Student: The target is a YbjP/YqhG family protein from Enterobacteriaceae: MKLLMFTSLLICTSAFATVSPTGPEAAALKFNHWYIAQLLKEKNPLTDYAGLKPYVTTGTIAALKKSNAVDPNTEDVPDSDMFIKAQDYSEDWRQIEIVSSDYDPVCMQVYVSFGTNKAHTVIDCMVQEGGAWKVQSVARQDILPNISLK

The starting design is an 83-residue minibinder: GEGEKMSEEDVRKVLFRLSLFKVPEKYIDKIIDVYEEKGEITYKEMKDLIINIMEEIEKTDPVLYKRQKKRLENIIKKLEAKL

The predicted pose of the binder on its target:
């Protein structure tokens, strides 16, 4: 009699997809939430190497340290933030969504949108380092016209 | 535009952005000196100060100007939205 109730429990478990809190999408989302929260608290995340360490690869932090050591008055430096690929941020960028992800032989490409209108999108190149998914690099997704070409 | 006074929070947000963008401290100090001397600053006054800084950078440091132009213009647009 009590064994028949276990079959109903098994049916309930088959109806739910599990969320992977350790997947590349979850890691990209956590990083970008942390990053934007730092900016909105008026803290510079680009010089917080200890704060970046859980989210960003060792090699990328080393590259960031090298970039931060360059005198911007004597060398041509990038005109945008390496992680958000923008020259400024907005209050509504606390709204962050994973748009999609796409496998590439180099990394997992995770598409991340910022803002209530999703007007700004980046591609986080996620790799595993030390058993954790971390940001290796970021590319800006160009804004394409909304066109219906088939 | 009107002479609406900036909150201390909005002044800090502007100063944080200038620091984050690596605007040279001498320009940031000019804004701080005006703010401390008057005890207050309006959105129009802040906008005018940033325009003047942008013009000075354009004249004296073309490399810095190329990097900073759009960033400073974005701050100006946010201040204009308050006017």
């Amino acid at each position: 009699m009590k064994l028949l109730m276990f079959t109903s429990l098994l049916i309930c478990t088959s109806a739910f997809a599990t969320v992977s809190p350790t997947g590349p999408e979850a890691a990209a989302l956590k990083f970008n939430h942390w990053y934007i929260a730092q900016l909105l608290k008026e803290k510079n995340p680009l010089t917080d190497y200890a704060g970046l360490k859980p989210y960003v690869t060792t090699g990328t932090i080393a590259a960031l340290k090298k970039s931060n050591a360059v005198d911007p008055n004597t060398e041509d430096v990038p005109d945008s933030d390496m992680f958000i690929k923008a020259q400024d941020y907005s209050e509504d960028w606390r709204q962050i969504e994973i748009v999609s992800s796409d496998y590439d032989p180099v990394c997992m490409q995770v598409y991340v949108s910022f803002g209530t209108n999703k007007a700004h999108t980046v591609i986080d190149c996620m790799v595993q380092e030390g058993g954790a998914w971390k940001v290796q690099s970021v590319a800006r997704q160009d804004i394409l016209p909304n066109i219906s070409l088939k | 535009g009107e002479g609406e006074k900036m909150s201390e929070e909005d002044v800090r947000k502007v100063l944080f952005r200038l620091s984050l963008f690596k605007v040279p401290e001498k320009y940031i100090d000019k804004i701080i000196d005006v703010y401390e001397e008057k005890g207050e600053i309006t959105y129009k006054e802040m906008k005018d100060l940033i325009i003047n800084i942008m013009e000075e950078i354009e004249k004296t440091d073309p490399v810095l100007y190329k990097r900073q132009k759009k960033r400073l213009e974005n701050i100006i647009k946010k201040l204009e939205a308050k006017l």

How does it sit on the target?

Tutor: Every structure and binding effect here is computed, not measured. On the binder's first helix, Phe16 and Leu20 lie against target Leu39 and Asn44, while Arg12 and Arg17 form salt bridges with target Glu42 and Asp88, respectively. Its fourth helix meets target loop residues, including Pro72, Asp79 and Gln87.

Student: The first step replaces a binder residue in that fourth helix. What does Arg67Asn do?

Tutor: The modelled interface improves, making this the incumbent, our best design so far. Arginine hydrogen-bonds to the backbone of target Pro72; asparagine also bonds to the backbones of target Glu75 and Val77. Its compact amide, both donor and acceptor, probably fits this loop better.

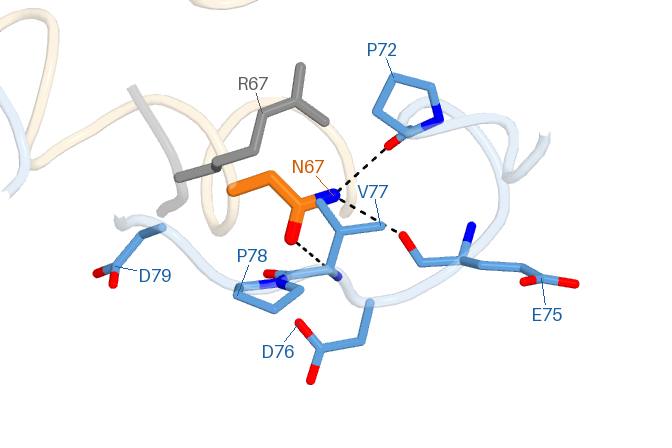
Arg67Asn near target Pro72, Glu75 and Val77, with the old side chain gray, the new one orange and target residues blue. Dashes in these pictures mark polar contacts in a single prediction; the text goes by what most predictions agree on, which may be fewer bonds.

Student: And Arg71Asn, one turn along?

Tutor: Predicted affinity decreases sharply. Arginine hydrogen-bonds to the target backbone at Asp79, Ser80 and Gln87. With asparagine, perhaps too short to reach, the binder has no reliable placement.

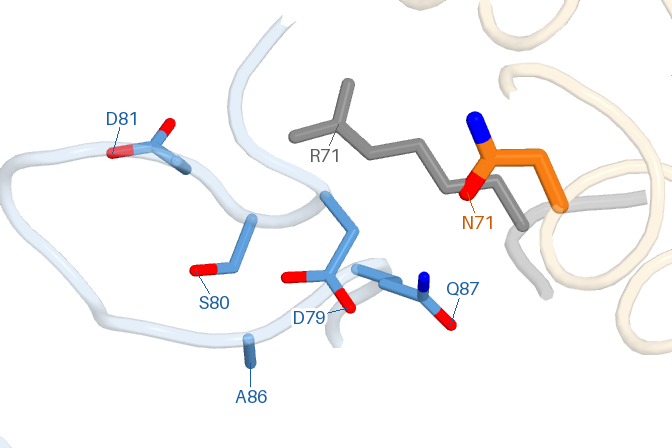
Arg71Asn beside target Asp79, Ser80 and Gln87.

Student: What about Phe21Arg, in the first helix?

Tutor: The predicted effect is negative. Both side chains rest against target Asp88, and arginine adds a hydrogen bond to the backbone of target Gln87. The contacts don't readily explain the decline.

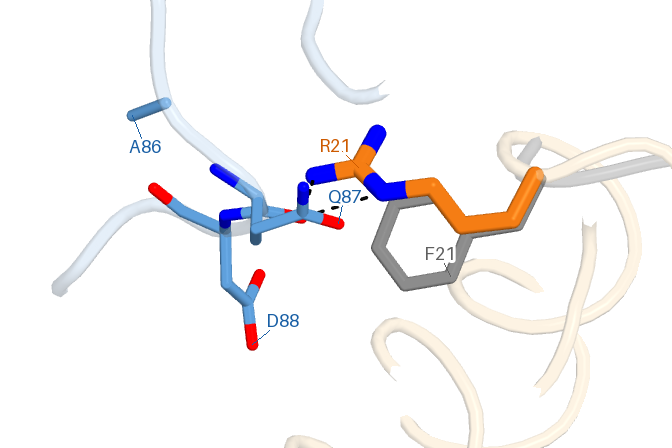
Phe21Arg beside target Gln87 and Asp88.

Student: And Phe16Gln, in the same helix?

Tutor: The modelled interface deteriorates greatly. The ring covers target Leu39, Glu42, Lys43 and Asn44, whereas glutamine yields no trustworthy complex. A polar amide probably cannot replace that broad nonpolar surface.

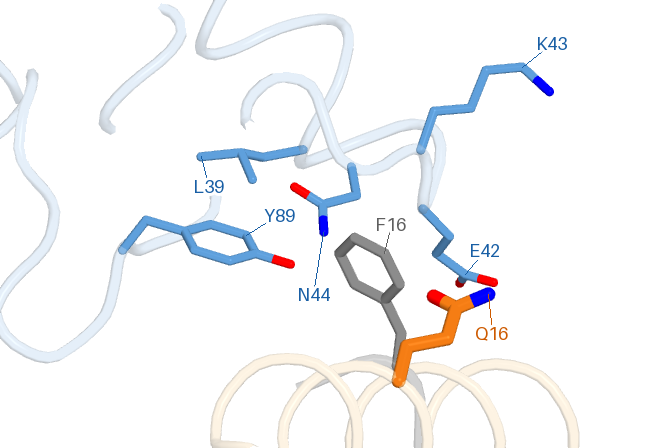
Phe16Gln overlaid on the incumbent's pose, near target Leu39 and Lys43.

Student: Suppose Phe16Trp comes with Asn74Ile in the fourth helix?

Tutor: The predicted effect is strongly negative, and the docking becomes uncertain. Tryptophan may crowd the patch around target Leu39, but binder Asn74, which only grazes target Gln87 and Asp88, changes too, so neither replacement can be blamed alone.

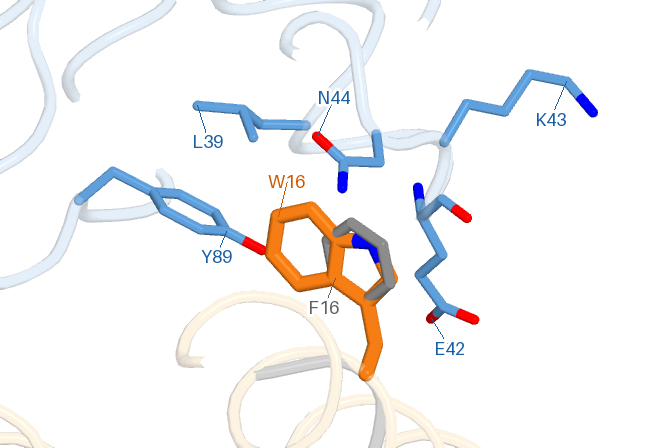
Phe16Trp overlaid on the incumbent's pose, near target Leu39 and Asn44.

Student: What does Lys22Glu do, in the loop after the first helix?

Tutor: Predicted affinity decreases steeply, with no dependable pose. Lysine only brushes target Ser67, Asn68 and Pro72, so lost contacts explain little. A negative charge may be unwelcome near backbone carbonyls on this acidic face.

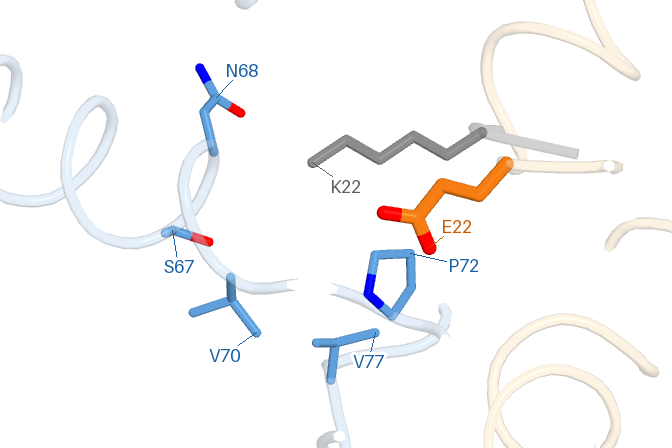
Lys22Glu overlaid on the incumbent's pose, near target Ser67, Asn68 and Pro72.

Student: And Lys22Arg?

Tutor: Predicted affinity increases, giving a new incumbent. Arginine lies against target Pro72 and hydrogen-bonds to the backbones of target Asn68 and Val70. Its broad guanidinium group can probably bridge carbonyls that lysine cannot.

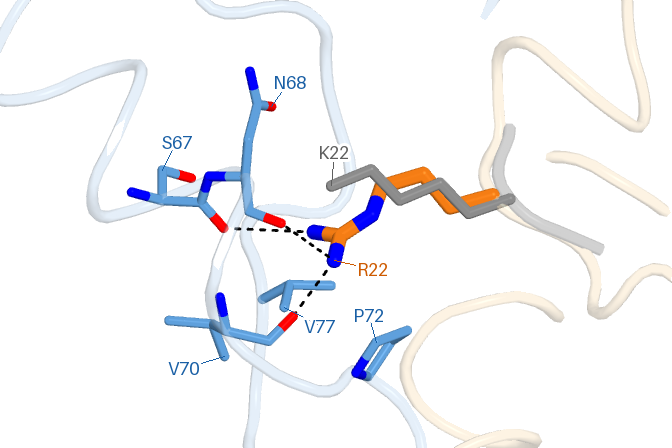
Lys22Arg beside target Asn68, Val70 and Pro72.

Student: How does Lys13Ile fare, in the first helix?

Tutor: The modelled interface deteriorates severely. Lysine forms a salt bridge with target Glu91, which isoleucine cannot do. That loss may be why the binder finds no convincing position.

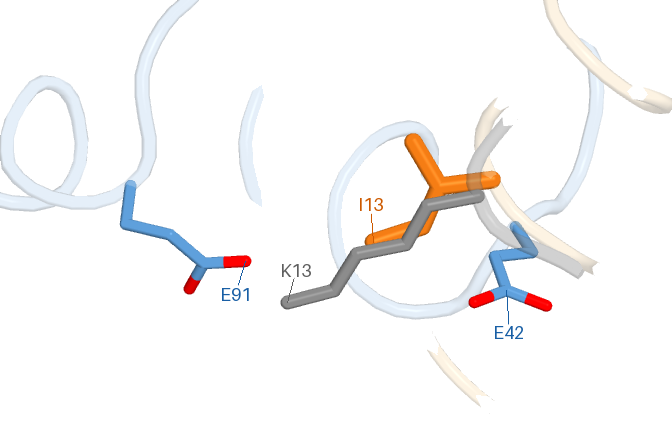
Lys13Ile overlaid on the incumbent's pose, near target Glu42 and Glu91.

Student: What happens with Asn67Arg on this incumbent?

Tutor: The predicted effect is strongly negative. The restored arginine touches target Val77 and Asp79 but makes none of asparagine's backbone hydrogen bonds, and binder Val63 loses contact with target Thr74 and Glu75. This again suggests the loop prefers a compact partner.

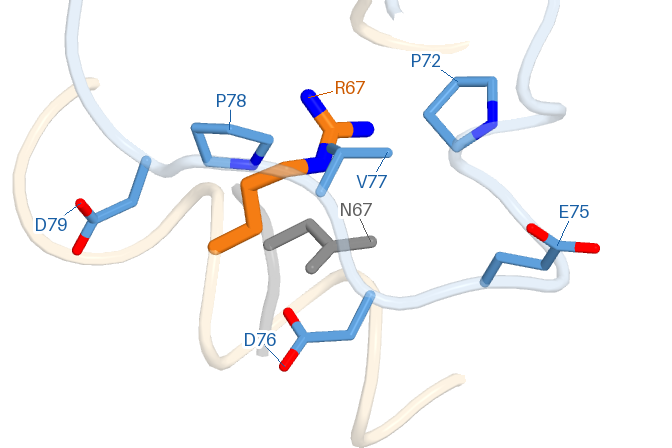
Asn67Arg beside target Glu75, Val77 and Asp79.

Student: And Arg22His together with Asn67Gly?

Tutor: Predicted affinity decreases greatly, leaving no reliable complex. Both original side chains hydrogen-bond to the target backbone around Pro72. Histidine is shorter than arginine and glycine has no side chain, so either could be responsible.

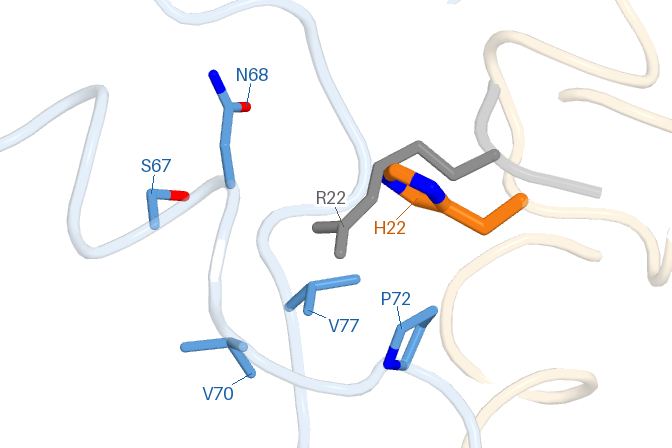
Arg22His overlaid on the incumbent's pose, near target Asn68, Val70 and Pro72.

Student: What about Val63Lys with Lys70Arg, both in the fourth helix?

Tutor: The predicted effect is positive, and both enter the incumbent. Lys63 keeps valine's contacts with target Asn73, Thr74 and Glu75 and adds a salt bridge to target Asp76. Arg70 keeps lysine's bridge to target Asp79 while settling against that residue and target Gln87. Long cationic side chains seem to suit this acidic stretch, though this step cannot divide the credit.

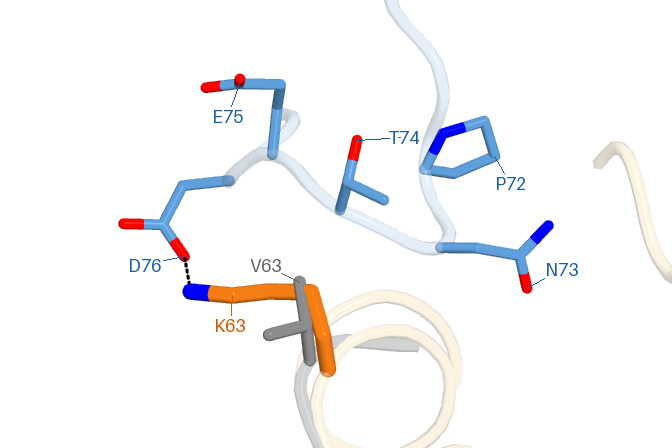
Val63Lys beside target Asn73, Thr74, Glu75 and Asp76.

Student: Back in the first helix, what does Leu20Phe do?

Tutor: The modelled interface deteriorates. The ring keeps leucine's contacts with target Leu39 and Asn44 and also reaches target Leu46 and Tyr89. However, binder Arg17 loses a hydrogen bond to target Tyr89, and binder Arg71 loses one to target Gln87. The extra bulk may shift the binder, trading polar contacts for local packing.

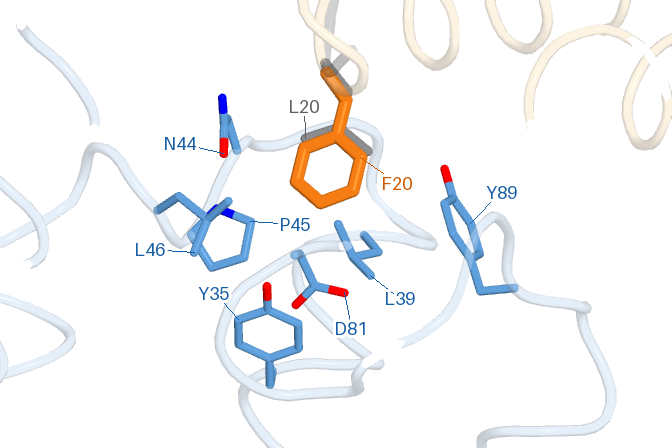
Leu20Phe beside target Leu39, Asn44, Leu46 and Tyr89.

Student: And Arg71Val?

Tutor: There is a large decrease in predicted affinity. Valine touches only target Gln87, giving up arginine's backbone bonds to target Asp79 and Gln87. As with asparagine here, insufficient reach is a likely cause.

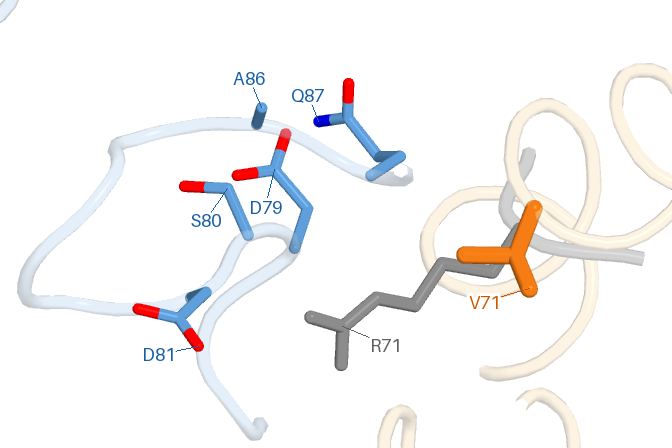
Arg71Val beside target Asp79, Ser80 and Gln87.

Student: How do Lys13Met and Phe16Leu fare together?

Tutor: Their predicted effect is strongly negative, with no credible docking. Methionine lacks the charge to pair with target Glu91, and leucine offers less surface to the patch around target Leu39. Either loss could matter.

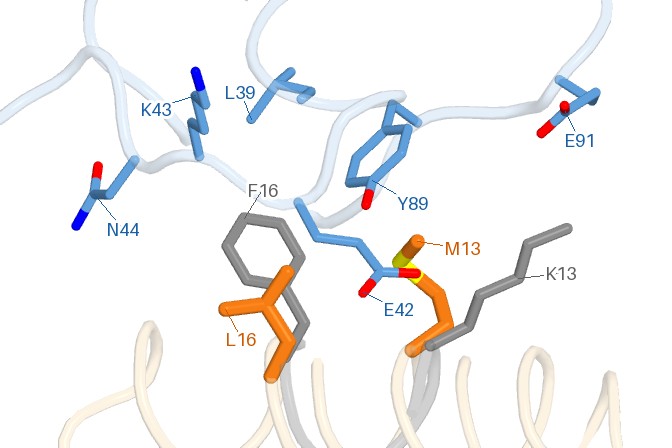
Lys13Met and Phe16Leu overlaid on the incumbent's pose, near target Leu39 and Glu91.

Student: What about Arg17Asp?

Tutor: The modelled interface deteriorates drastically, and the pose becomes uncertain. Arginine pairs with target Asp88 and hydrogen-bonds to target Tyr89. Aspartate would put like charges together, probably turning attraction into repulsion.

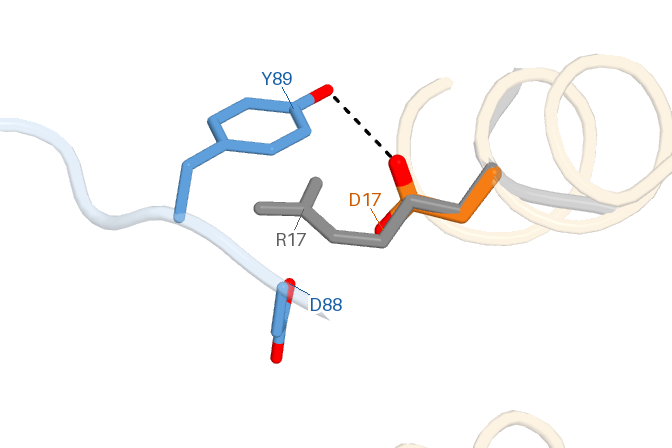
Arg17Asp overlaid on the incumbent's pose, near target Asp88 and Tyr89.

Student: And Arg17Ile?

Tutor: Predicted affinity decreases sharply here too. Isoleucine still touches target Tyr89 but loses the salt bridge and hydrogen bonds, while binder Lys13 switches from target Glu91 to Asp88. Avoiding repulsion is apparently not enough; arginine's polar contacts seem to matter themselves.

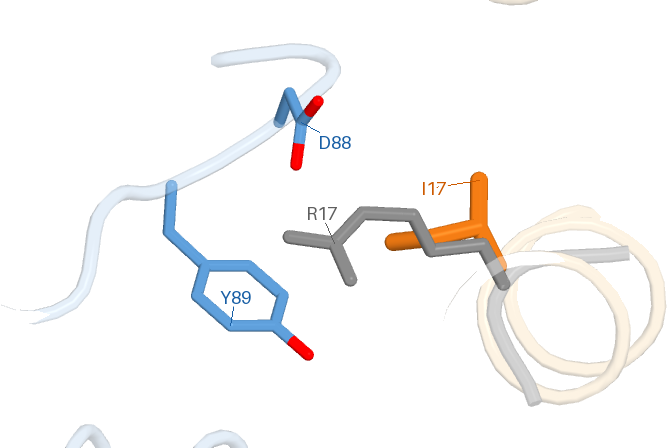
Arg17Ile beside target Asp88 and Tyr89.

Student: What does Lys63Leu do?

Tutor: Its predicted effect is negative. Leucine lies against target Thr74, Glu75 and Asp76 but cannot form the salt bridge. Because binder Arg70 stays, this step suggests Lys63 contributes on its own, probably through charge.

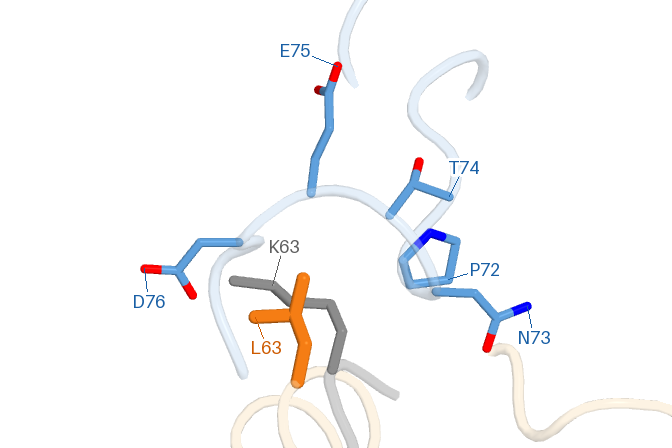
Lys63Leu beside target Thr74, Glu75 and Asp76.

Student: And Asn67His?

Tutor: The modelled interface deteriorates greatly. Histidine keeps the backbone bond to target Val77 but loses those to target Pro72 and Glu75, and binder Lys63 loses its bridge to target Asp76. The ring probably cannot reproduce the amide's geometry.

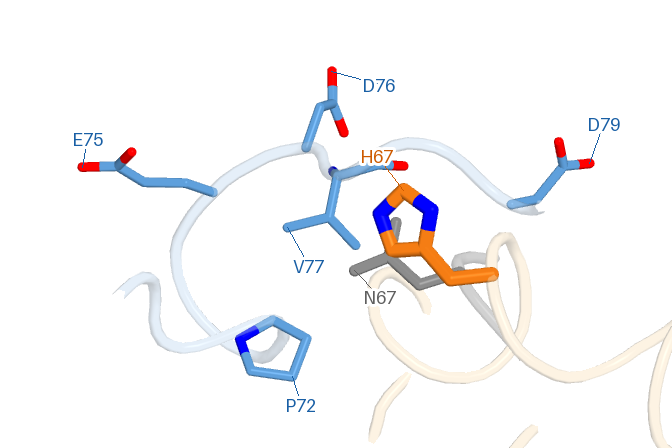
Asn67His beside target Pro72, Glu75, Asp76 and Val77.

Student: Which design is best overall?

Tutor: The incumbent carrying Lys22Arg, Val63Lys, Arg67Asn and Lys70Arg. Its modelled interface improves greatly on the starting one and is predicted with confidence. Its sequence is: GEGEKMSEEDVRKVLFRLSLFRVPEKYIDKIIDVYEEKGEITYKEMKDLIINIMEEIEKTDPKLYKNQKRRLENIIKKLEAKL

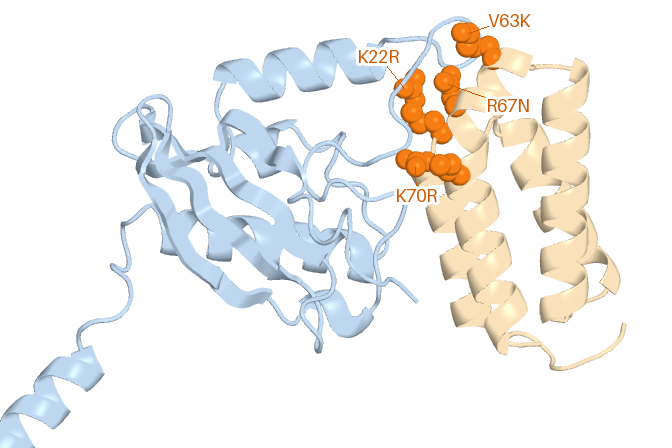
The final complex, with the target pale blue, the binder pale orange and side chains that differ from the start as orange spheres.

Student: So what does this target want from a binder?

Tutor: The predictions favor positive charges facing its acidic residues: binder Lys13 at target Glu91, binder Arg17 at target Asp88 and binder Lys63 at target Asp76. Binder Arg70 fits that pattern, though no step isolates it. They also favor hydrogen bonds to the target's loop backbone from side chains of suitable length, with arginine at binder positions 22 and 71 and compact asparagine at 67. Over the patch around target Leu39, they prefer binder Phe16 and Leu20.

On the binder, they disfavor acids at 17 and 22, nonpolar replacements for those salt bridges, shorter side chains at 71, bulkier ones at 20 and 67, glutamine at 16 and arginine in place of Phe21. A new contact is worth judging alongside whatever it costs elsewhere in the modelled interface.